The target is a mercury transporter from an Oscillospiraceae bacterium, possibly a single domain of it: MKKEIKIDGMHCEHCAASVEKALSSLEGVKKVKVKLQKGIAKLDGEVSDEAIRSAVAEAGFTVTGIE

The starting antibody Fv, with its heavy chain (HC) and light chain (LC) each numbered sequentially: VH: EVKLVESGGDLVKPGGSLKLSCAASGFTFSSYAMSWVRQTPDKRLEWVATIDEDDDEKYYPDSVKGRFTISRDNAKNTLYLQMSSLKSEDTAMYYCARLDVSDYTAMDYWGQGTTVTVSS VL: DIELTQSPSSLTVTAGEKVTMSCKSSQSLLFSLDGKNYLTWYQQKPGQPPKLLIYWASTRYSGVPDRFTGSGSGRDFTLTISSVQAEDLAVYYCQNTLSRPRTFGAGTKLELK

Predicted complex (target, then binder):
Amino acid sequence: MKKEIKIDGMHCEHCAASVEKALSSLEGVKKVKVKLQKGIAKLDGEVSDEAIRSAVAEAGFTVTGIE
Amino acid sequence: EVKLVESGGDLVKPGGSLKLSCAASGFTFSSYAMSWVRQTPDKRLEWVATIDEDDDEKYYPDSVKGRFTISRDNAKNTLYLQMSSLKSEDTAMYYCARLDVSDYTAMDYWGQGTTVTVSS
Amino acid sequence: DIELTQSPSSLTVTAGEKVTMSCKSSQSLLFSLDGKNYLTWYQQKPGQPPKLLIYWASTRYSGVPDRFTGSGSGRDFTLTISSVQAEDLAVYYCQNTLSRPRTFGAGTKLELK
């Protein structure tokens, strides 16, 4: 299952690294790649949208869309 | 053992072009962001380019933006630097470097370098 | 761009002495969200590429001897070698790893008497 997560507030490489770490720690996630210039994260795995939103929020950023 | 081997350095005239290669072995190349860093004759170090784990997001300082292109071929475990519109200021030893997975901005392994000389 | 000023430009010491060198940043290198200072130290021995020594201002990279200590925060950083050995003859560079461009200091050259 592949998802594209739109994230607001990632303005630096260390912001992107924080989000990538948070999403990679979720149970059911196989792979995460944050694309800083695009403001998205690409996620492969079986993870609920609620878990994604909570993990990104805890890292200090806001999910604005999940596709 | 992690190894990075640069090649393709040469003597070129101002305005010329050159493509550098960096052959990687001893680690999963596709899991690491990579950089080019140059050392000028006065021994100053200058960051030149960074590419993420894919051949996708690329970063450059203003001094080379629009003239240099970083790329990678993960199937061949090779990093590239395409240089164009070369200037005398581009004369340097060019290193490729691997970015650490913990702090993906620190460069934990460097190659031996390849020398580029831009001279009329 | 963030400027890094390293001092002194060179040091000459006797083996076994303690040495201290400075790296001062024009802007804070503290990243507020993780509380880490993104200041990196490299060692470059003659005829070799740089090697990673310390990241996050004070974390030794794997295999780096305990005699190397990084310290400081914000704008002011120090590299200390508690007892200099012959193999420590090198130029030491600090680097801004907080933001782009990833600027380096001009280096401190360590020589032995």

All structures and effects on binding described here are computed, not measured.

## Variant 1: LC 31 and 97

With LC F31->Y and LC T97->I, affinity for the target will probably fall sharply. In the starting design, our first baseline, LC F31 in CDR-L1 rests against target C12, H14 and C15, while the backbone of LC T97 in CDR-L3 hydrogen-bonds to target H14. An added hydroxyl or a bulkier neighbour might disturb the fit around this histidine, but the variant has no reliable pose in which to check.

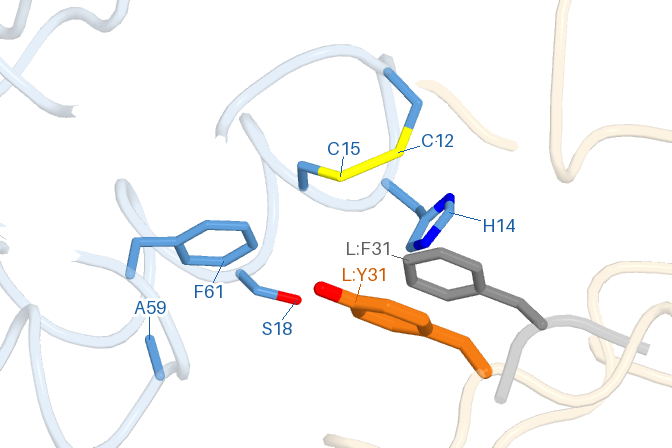
LC F31->Y, with the old side chain in gray, the new one in orange, and target residues including C12, H14 and C15 in blue. Each close-up shows one of several predicted models, with close polar atoms joined by dashes; some don't hold up in repeat predictions, and the text doesn't count them.

## Variant 2: HC 59 and 104

Checked in silico, HC Y59->L with HC Y104->W looks like a major downgrade. In the baseline, HC Y59 in CDR-H2 lies against target Q37, and HC Y104 in CDR-H3 touches target E13 and A17 and hydrogen-bonds to the E13 backbone. Both replacements remove a hydroxyl and alter the shape. The complex cannot be modelled with confidence, and either change could be responsible.

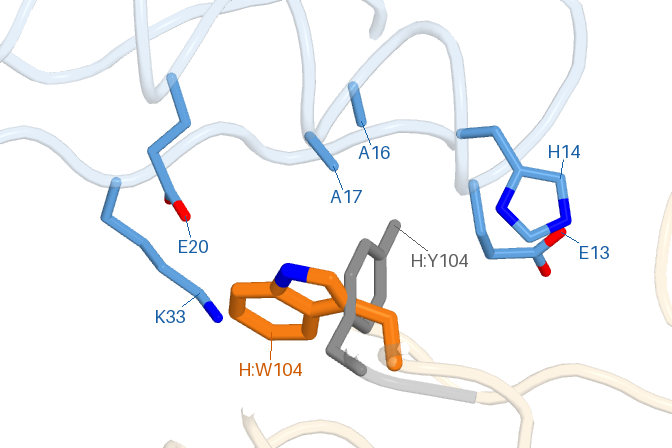
HC Y104->W near target E13, H14, A17 and E20.

## Variant 3: HC 104 and LC 31

The complex bearing HC Y104->D and LC F31->L is likely much looser than the baseline. Aromatic rings disappear from beside target E13 and H14, and the aspartate would bring negative charge near E13. Lost packing and repulsion are plausible causes, though no trustworthy pose emerges.

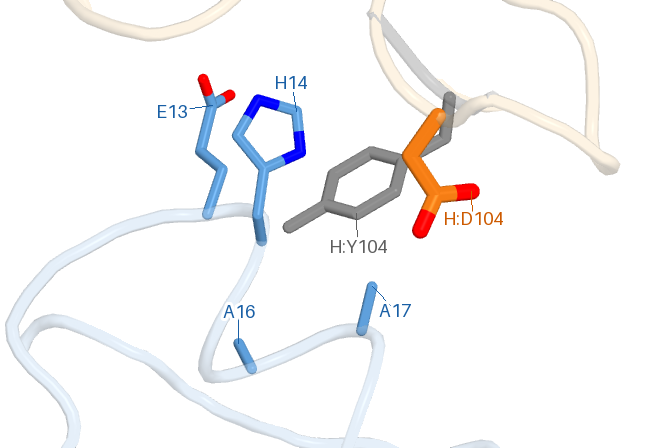
HC Y104->D, laid onto the baseline pose, with target E13, H14, A16 and A17.

## Variant 4: LC 38 and 102

Given LC Y38->F and LC R102->Y, affinity will probably increase. LC 38 in CDR-L1 loses its hydroxyl but keeps its ring against target H14. LC 102 in CDR-L3 exchanges a salt bridge with target E13 for a hydrogen bond, which suggests that a neutral donor can serve here. The gain cannot be divided between the changes, and both enter the baseline.

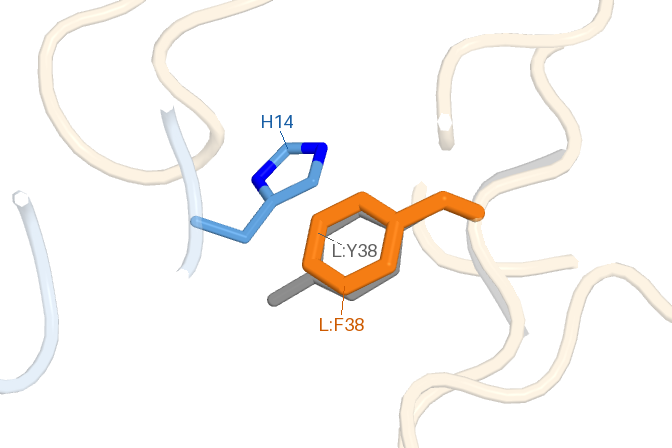
LC Y38->F beside target H14.

## Variant 5: HC 56 and 59

In silico, HC D56->Y plus HC Y59->Q looks like a severe setback. HC D56 in CDR-H2 forms salt bridges with target K35 and K38 in the baseline, which a neutral tyrosine cannot do. Glutamine at HC 59 also removes the ring that meets target Q37. Either loss may matter, but the variant's placement is too uncertain to tell.

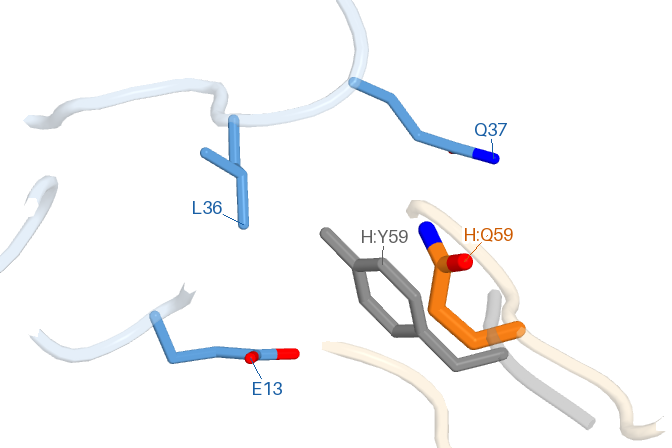
HC Y59->Q with target E13, L36 and Q37.

## Variant 6: LC 33 and 98

The binder carrying LC L33->G and LC L98->M likely forms a tighter complex than the baseline. In CDR-L3, LC L98 only grazes target H14, whereas methionine settles against it and makes a backbone hydrogen bond to it. Its flexible, unbranched side chain may fit the histidine better. Glycine at LC 33 in CDR-L1 gives up contact with target F61.

Nearby, HC Y104 gains contacts with target E13 and H14, while HC T105 leaves target H14 and LC F31 leaves target C12. Either change could drive this rearrangement, and both are carried forward.

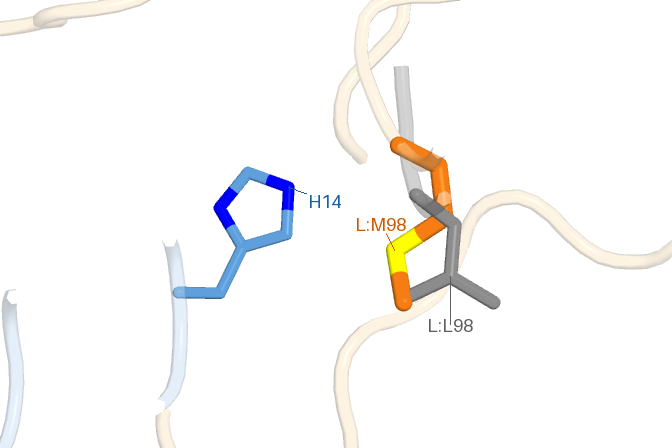
LC L98->M beside target H14.

## Variant 7: HC 104

With HC Y104->K alone, affinity will probably rise. The lysine's own contacts do not explain this: it abandons the tyrosine's contacts with target E13, H14 and A17 and sits near the like charge of target K33. However, neighbouring HC D103 now hydrogen-bonds to target H14 and lies against H14 and A17. The benefit may therefore be indirect, with removal of the ring letting a neighbour engage. HC K104 joins the baseline.

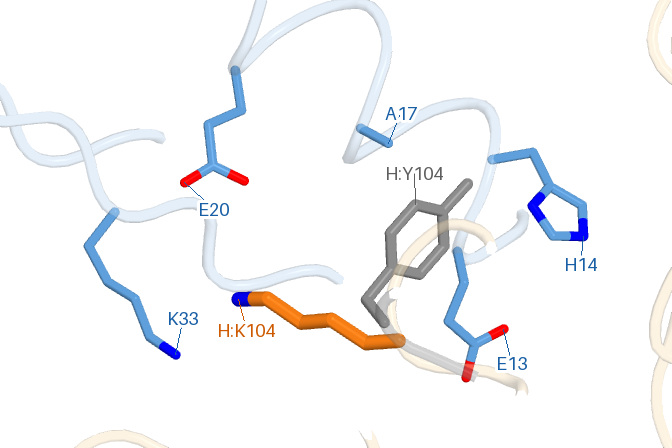
HC Y104->K among target E13, H14, A17, E20 and K33.

## Variant 8: HC 56 and 59

Modelled together, HC D56->I and HC Y59->R look like a large downgrade. Isoleucine loses the salt bridges to target K35 and K38 and merely brushes K38, and HC D52 also loses its bridge to target K35. Arginine trades contact with target Q37 for a salt bridge to target E13. That new charge pair apparently cannot make up for what is lost.

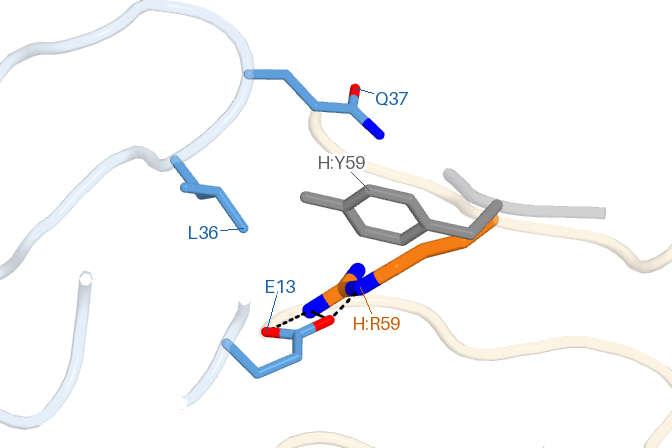
HC Y59->R with target E13, L36 and Q37.

## Variant 9: HC 33 and LC 31

The complex with HC A33->F and LC F31->W is likely tighter than the baseline. Tryptophan keeps the contacts with target H14 and C15 and offers them a broader ring. HC 33 in CDR-H1 has no consistent target contact before or after, although an indirect contribution remains possible.

Elsewhere, HC K104 gains a salt bridge to target E20, and HC E53 and D54 settle against target K33. HC E53 loses its salt bridge to that lysine, and HC T105 loses contact with target H14. Both changes are kept, and the credit belongs to the pair.

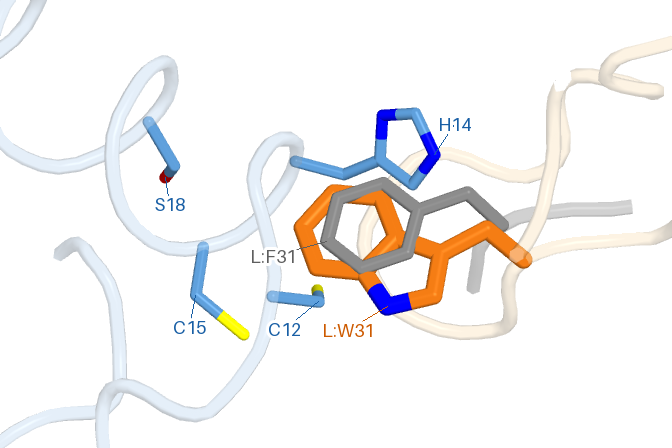
LC F31->W with target C12, H14, C15 and S18.

## Variant 10: HC 57 and LC 38

After HC E57->R and the reversion LC F38->Y, affinity will probably drop steeply. HC E57 in CDR-H2 lies along target K35, L36 and Q37 and hydrogen-bonds to the backbone of L36, Q37 and K38. Arginine cannot accept hydrogen bonds as a carboxylate does. It instead pairs with target E20 and bonds to the target V34 backbone, close to the positive target K33.

The pose shifts, and HC D52 and D54 leave target K35 for other lysines. LC 38 still touches target H14, so arginine is the likelier cause, though it is not tested alone.

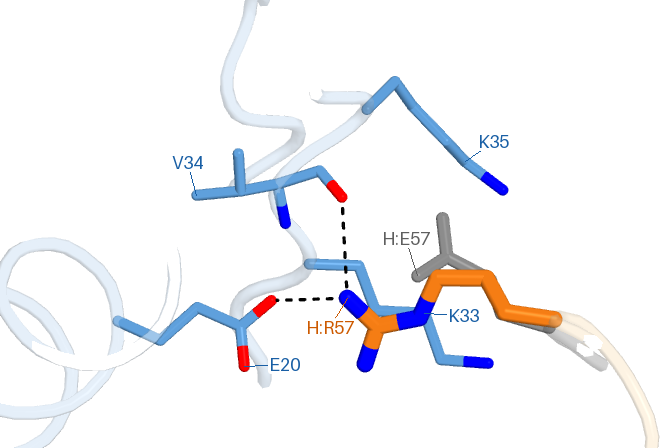
HC E57->R, with the old binder laid onto the new pose, near target E20, K33, V34 and K35.

## Variant 11: LC 38

Checked computationally, LC F38->I looks like a major step down. Isoleucine still reaches target H14, but HC D103 no longer rests against target H14 and A17, nor HC E53 against target K33. A branched side chain may support the histidine less well than a flat ring, with effects that spread to the other chain.

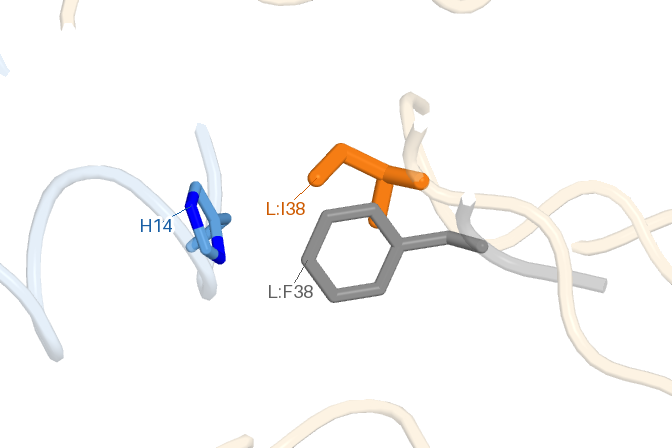
LC F38->I beside target H14.

## Variant 12: HC 54 and 103

A binder bearing HC D54->H and HC D103->E likely holds the target far more loosely. Histidine removes the negative charge with which HC D54 pairs with target K33 and K35. Glutamate keeps the charge at HC 103 but may be too long for the fit against target H14 and A17. Without a dependable pose, both explanations remain tentative.

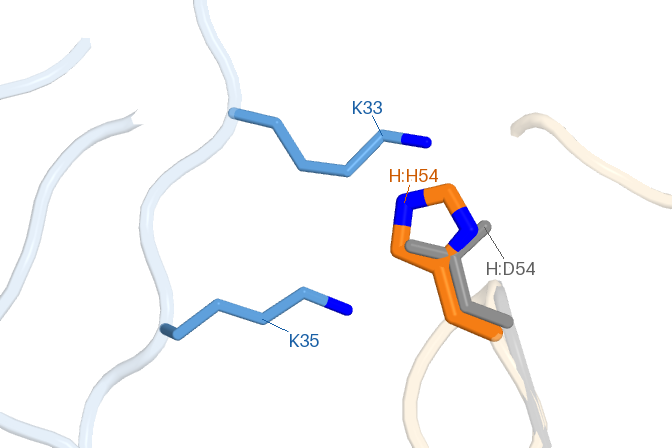
HC D54->H, laid onto the baseline pose, with target K33 and K35.

## Variant 13: LC 31

With LC W31->S, affinity will probably decrease greatly. Tryptophan covers target H14 and C15, whereas the small serine makes no lasting target contact. HC D103 also loses its hold on target H14 and A17. The large ring therefore seems both to supply contact surface and to help organize the site.

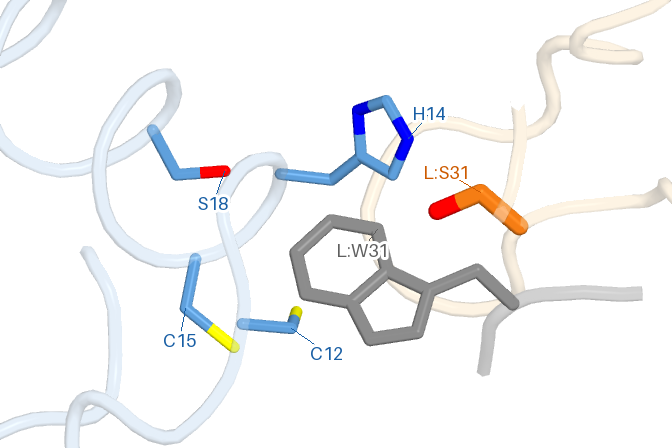
LC W31->S with target C12, H14, C15 and S18.

## Variant 14: HC 56 and LC 38

In silico, HC D56->E with LC F38->K looks like a downgrade. The longer acid keeps its bridge to target K35 but switches from target K38 to K42, and HC E53 gains a bridge to target K35. The lysine at LC 38 still touches target H14, yet HC D103 disengages from target H14 and A17. This resembles the result with isoleucine at LC 38 and may again reflect the missing ring, though the acid could contribute.

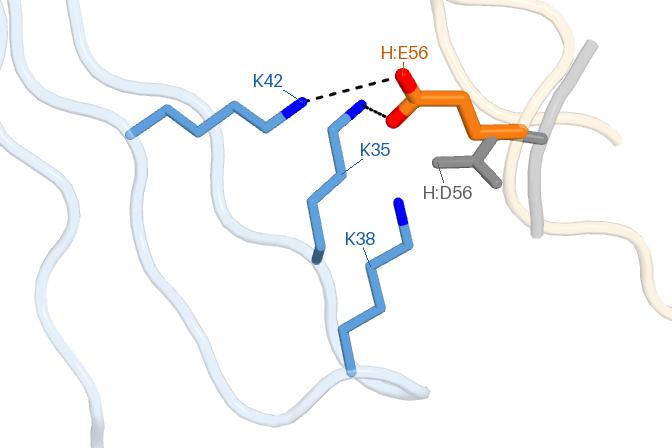
HC D56->E with target K35, K38 and K42.

## Variant 15: LC 100

The complex carrying LC R100->P is likely looser than the baseline. Arginine at this CDR-L3 position forms a salt bridge with target E13, while proline makes no stable target contact and may constrain the loop. HC D103 also loses its contacts with target H14, as does HC E53 with target K33, so the cost may extend beyond the missing charge.

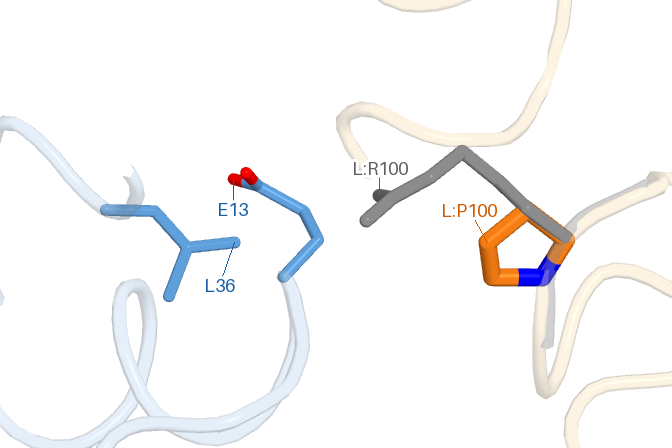
LC R100->P with target E13 and L36.

## Variant 16: HC 57 and 103

Given HC E57->R and HC D103->E, affinity will probably be much lower. No convincing pose is found. The changes put at risk the bonds from HC E57 to the target backbone and the fit of HC D103 against target H14. Each has already appeared in a poorly faring pair, but combining them does not isolate either effect.

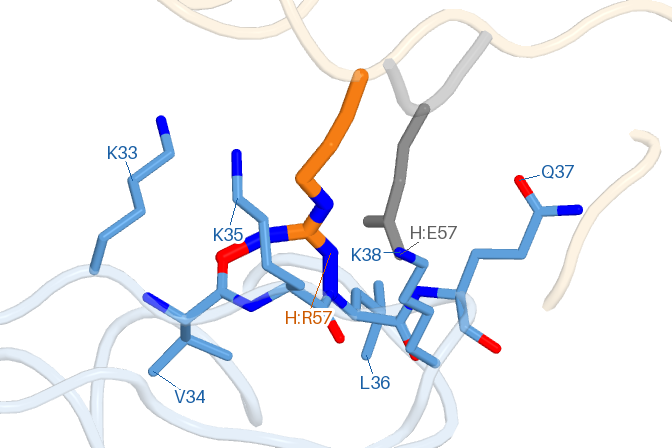
HC E57->R beside the target stretch from K33 to K38.

## Variant 17: LC 38

When modelled, LC F38->L looks like a substantial downgrade. Leucine stays in contact with target H14, LC D34 gains a hydrogen bond to it, and HC Y59 reaches target L36. However, the LC T97 backbone loses its bond to target H14, HC D103 leaves target A17, and HC E53 leaves target K33. As with isoleucine, hydrophobic contact alone seems a poor substitute for the aromatic ring.

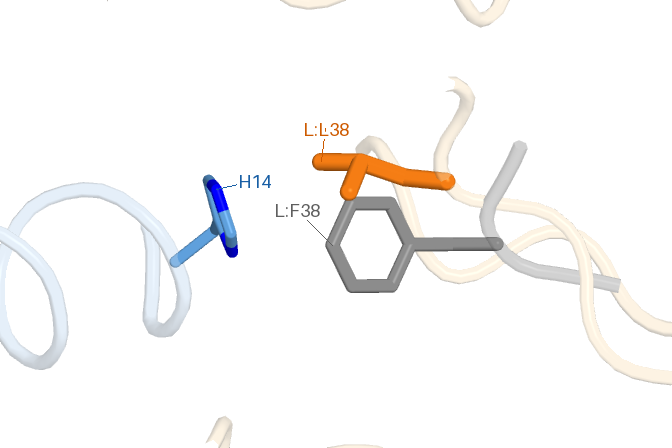
LC F38->L beside target H14.

## Variant 18: HC 52

The complex with HC D52->R is likely far looser than the baseline. HC D52 in CDR-H2 forms a salt bridge with target K35. Arginine reverses that charge and adds bulk opposite a lysine-rich surface, so repulsion or crowding is a reasonable inference, although the binder cannot be placed reliably.

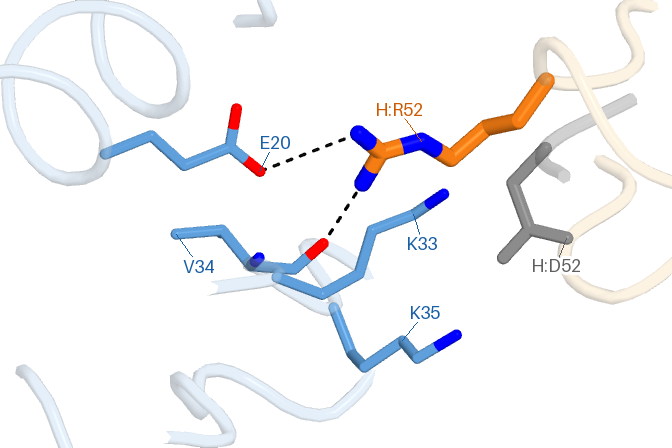
HC D52->R with target E20, K33, V34 and K35.

## The final design and what the target wants

The best design is variant 9, which is predicted to bind far better than the start and has a confidently modelled interface. It carries HC A33->F and Y104->K, together with LC F31->W, L33->G, Y38->F, L98->M and R102->Y.

Its sequence is: VH: EVKLVESGGDLVKPGGSLKLSCAASGFTFSSYFMSWVRQTPDKRLEWVATIDEDDDEKYYPDSVKGRFTISRDNAKNTLYLQMSSLKSEDTAMYYCARLDVSDKTAMDYWGQGTTVTVSS VL: DIELTQSPSSLTVTAGEKVTMSCKSSQSLLWSGDGKNFLTWYQQKPGQPPKLLIYWASTRYSGVPDRFTGSGSGRDFTLTISSVQAEDLAVYYCQNTMSRPYTFGAGTKLELK

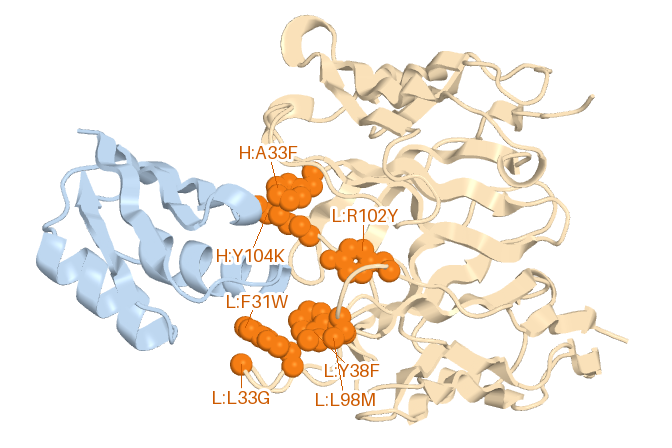
The final complex, with the target in pale blue, the binder in pale orange, and side chains that differ from the start as orange spheres.

The predictions favor enclosing target H14 with a large aromatic at LC 31 and phenylalanine at LC 38. Single changes give direct support, since serine at LC 31 and either isoleucine or leucine at LC 38 are very costly. LC M98, the LC T97 backbone and HC D103 complete the site.

Along the same target helix, they favor LC R100 and a hydrogen-bond donor such as LC Y102 opposite target E13. Lysine is preferred to tyrosine at HC 104, where it ultimately pairs with target E20 and may leave room for HC D103.

Opposite target K33, K35 and K38, they favor an acidic CDR-H2. Aspartates at HC 52, 54 and 56 supply salt bridges, HC E57 bonds to the target backbone, and HC Y59 rests against target Q37. Only HC 52 is tested alone, so the other preferences in this loop are less certain.

The predictions argue against replacing these acids with positive or neutral residues, removing the light-chain rings around target H14, or putting proline at LC 100. Even a change that keeps its own contact can lower predicted affinity, so the neighbouring contacts always deserve a look.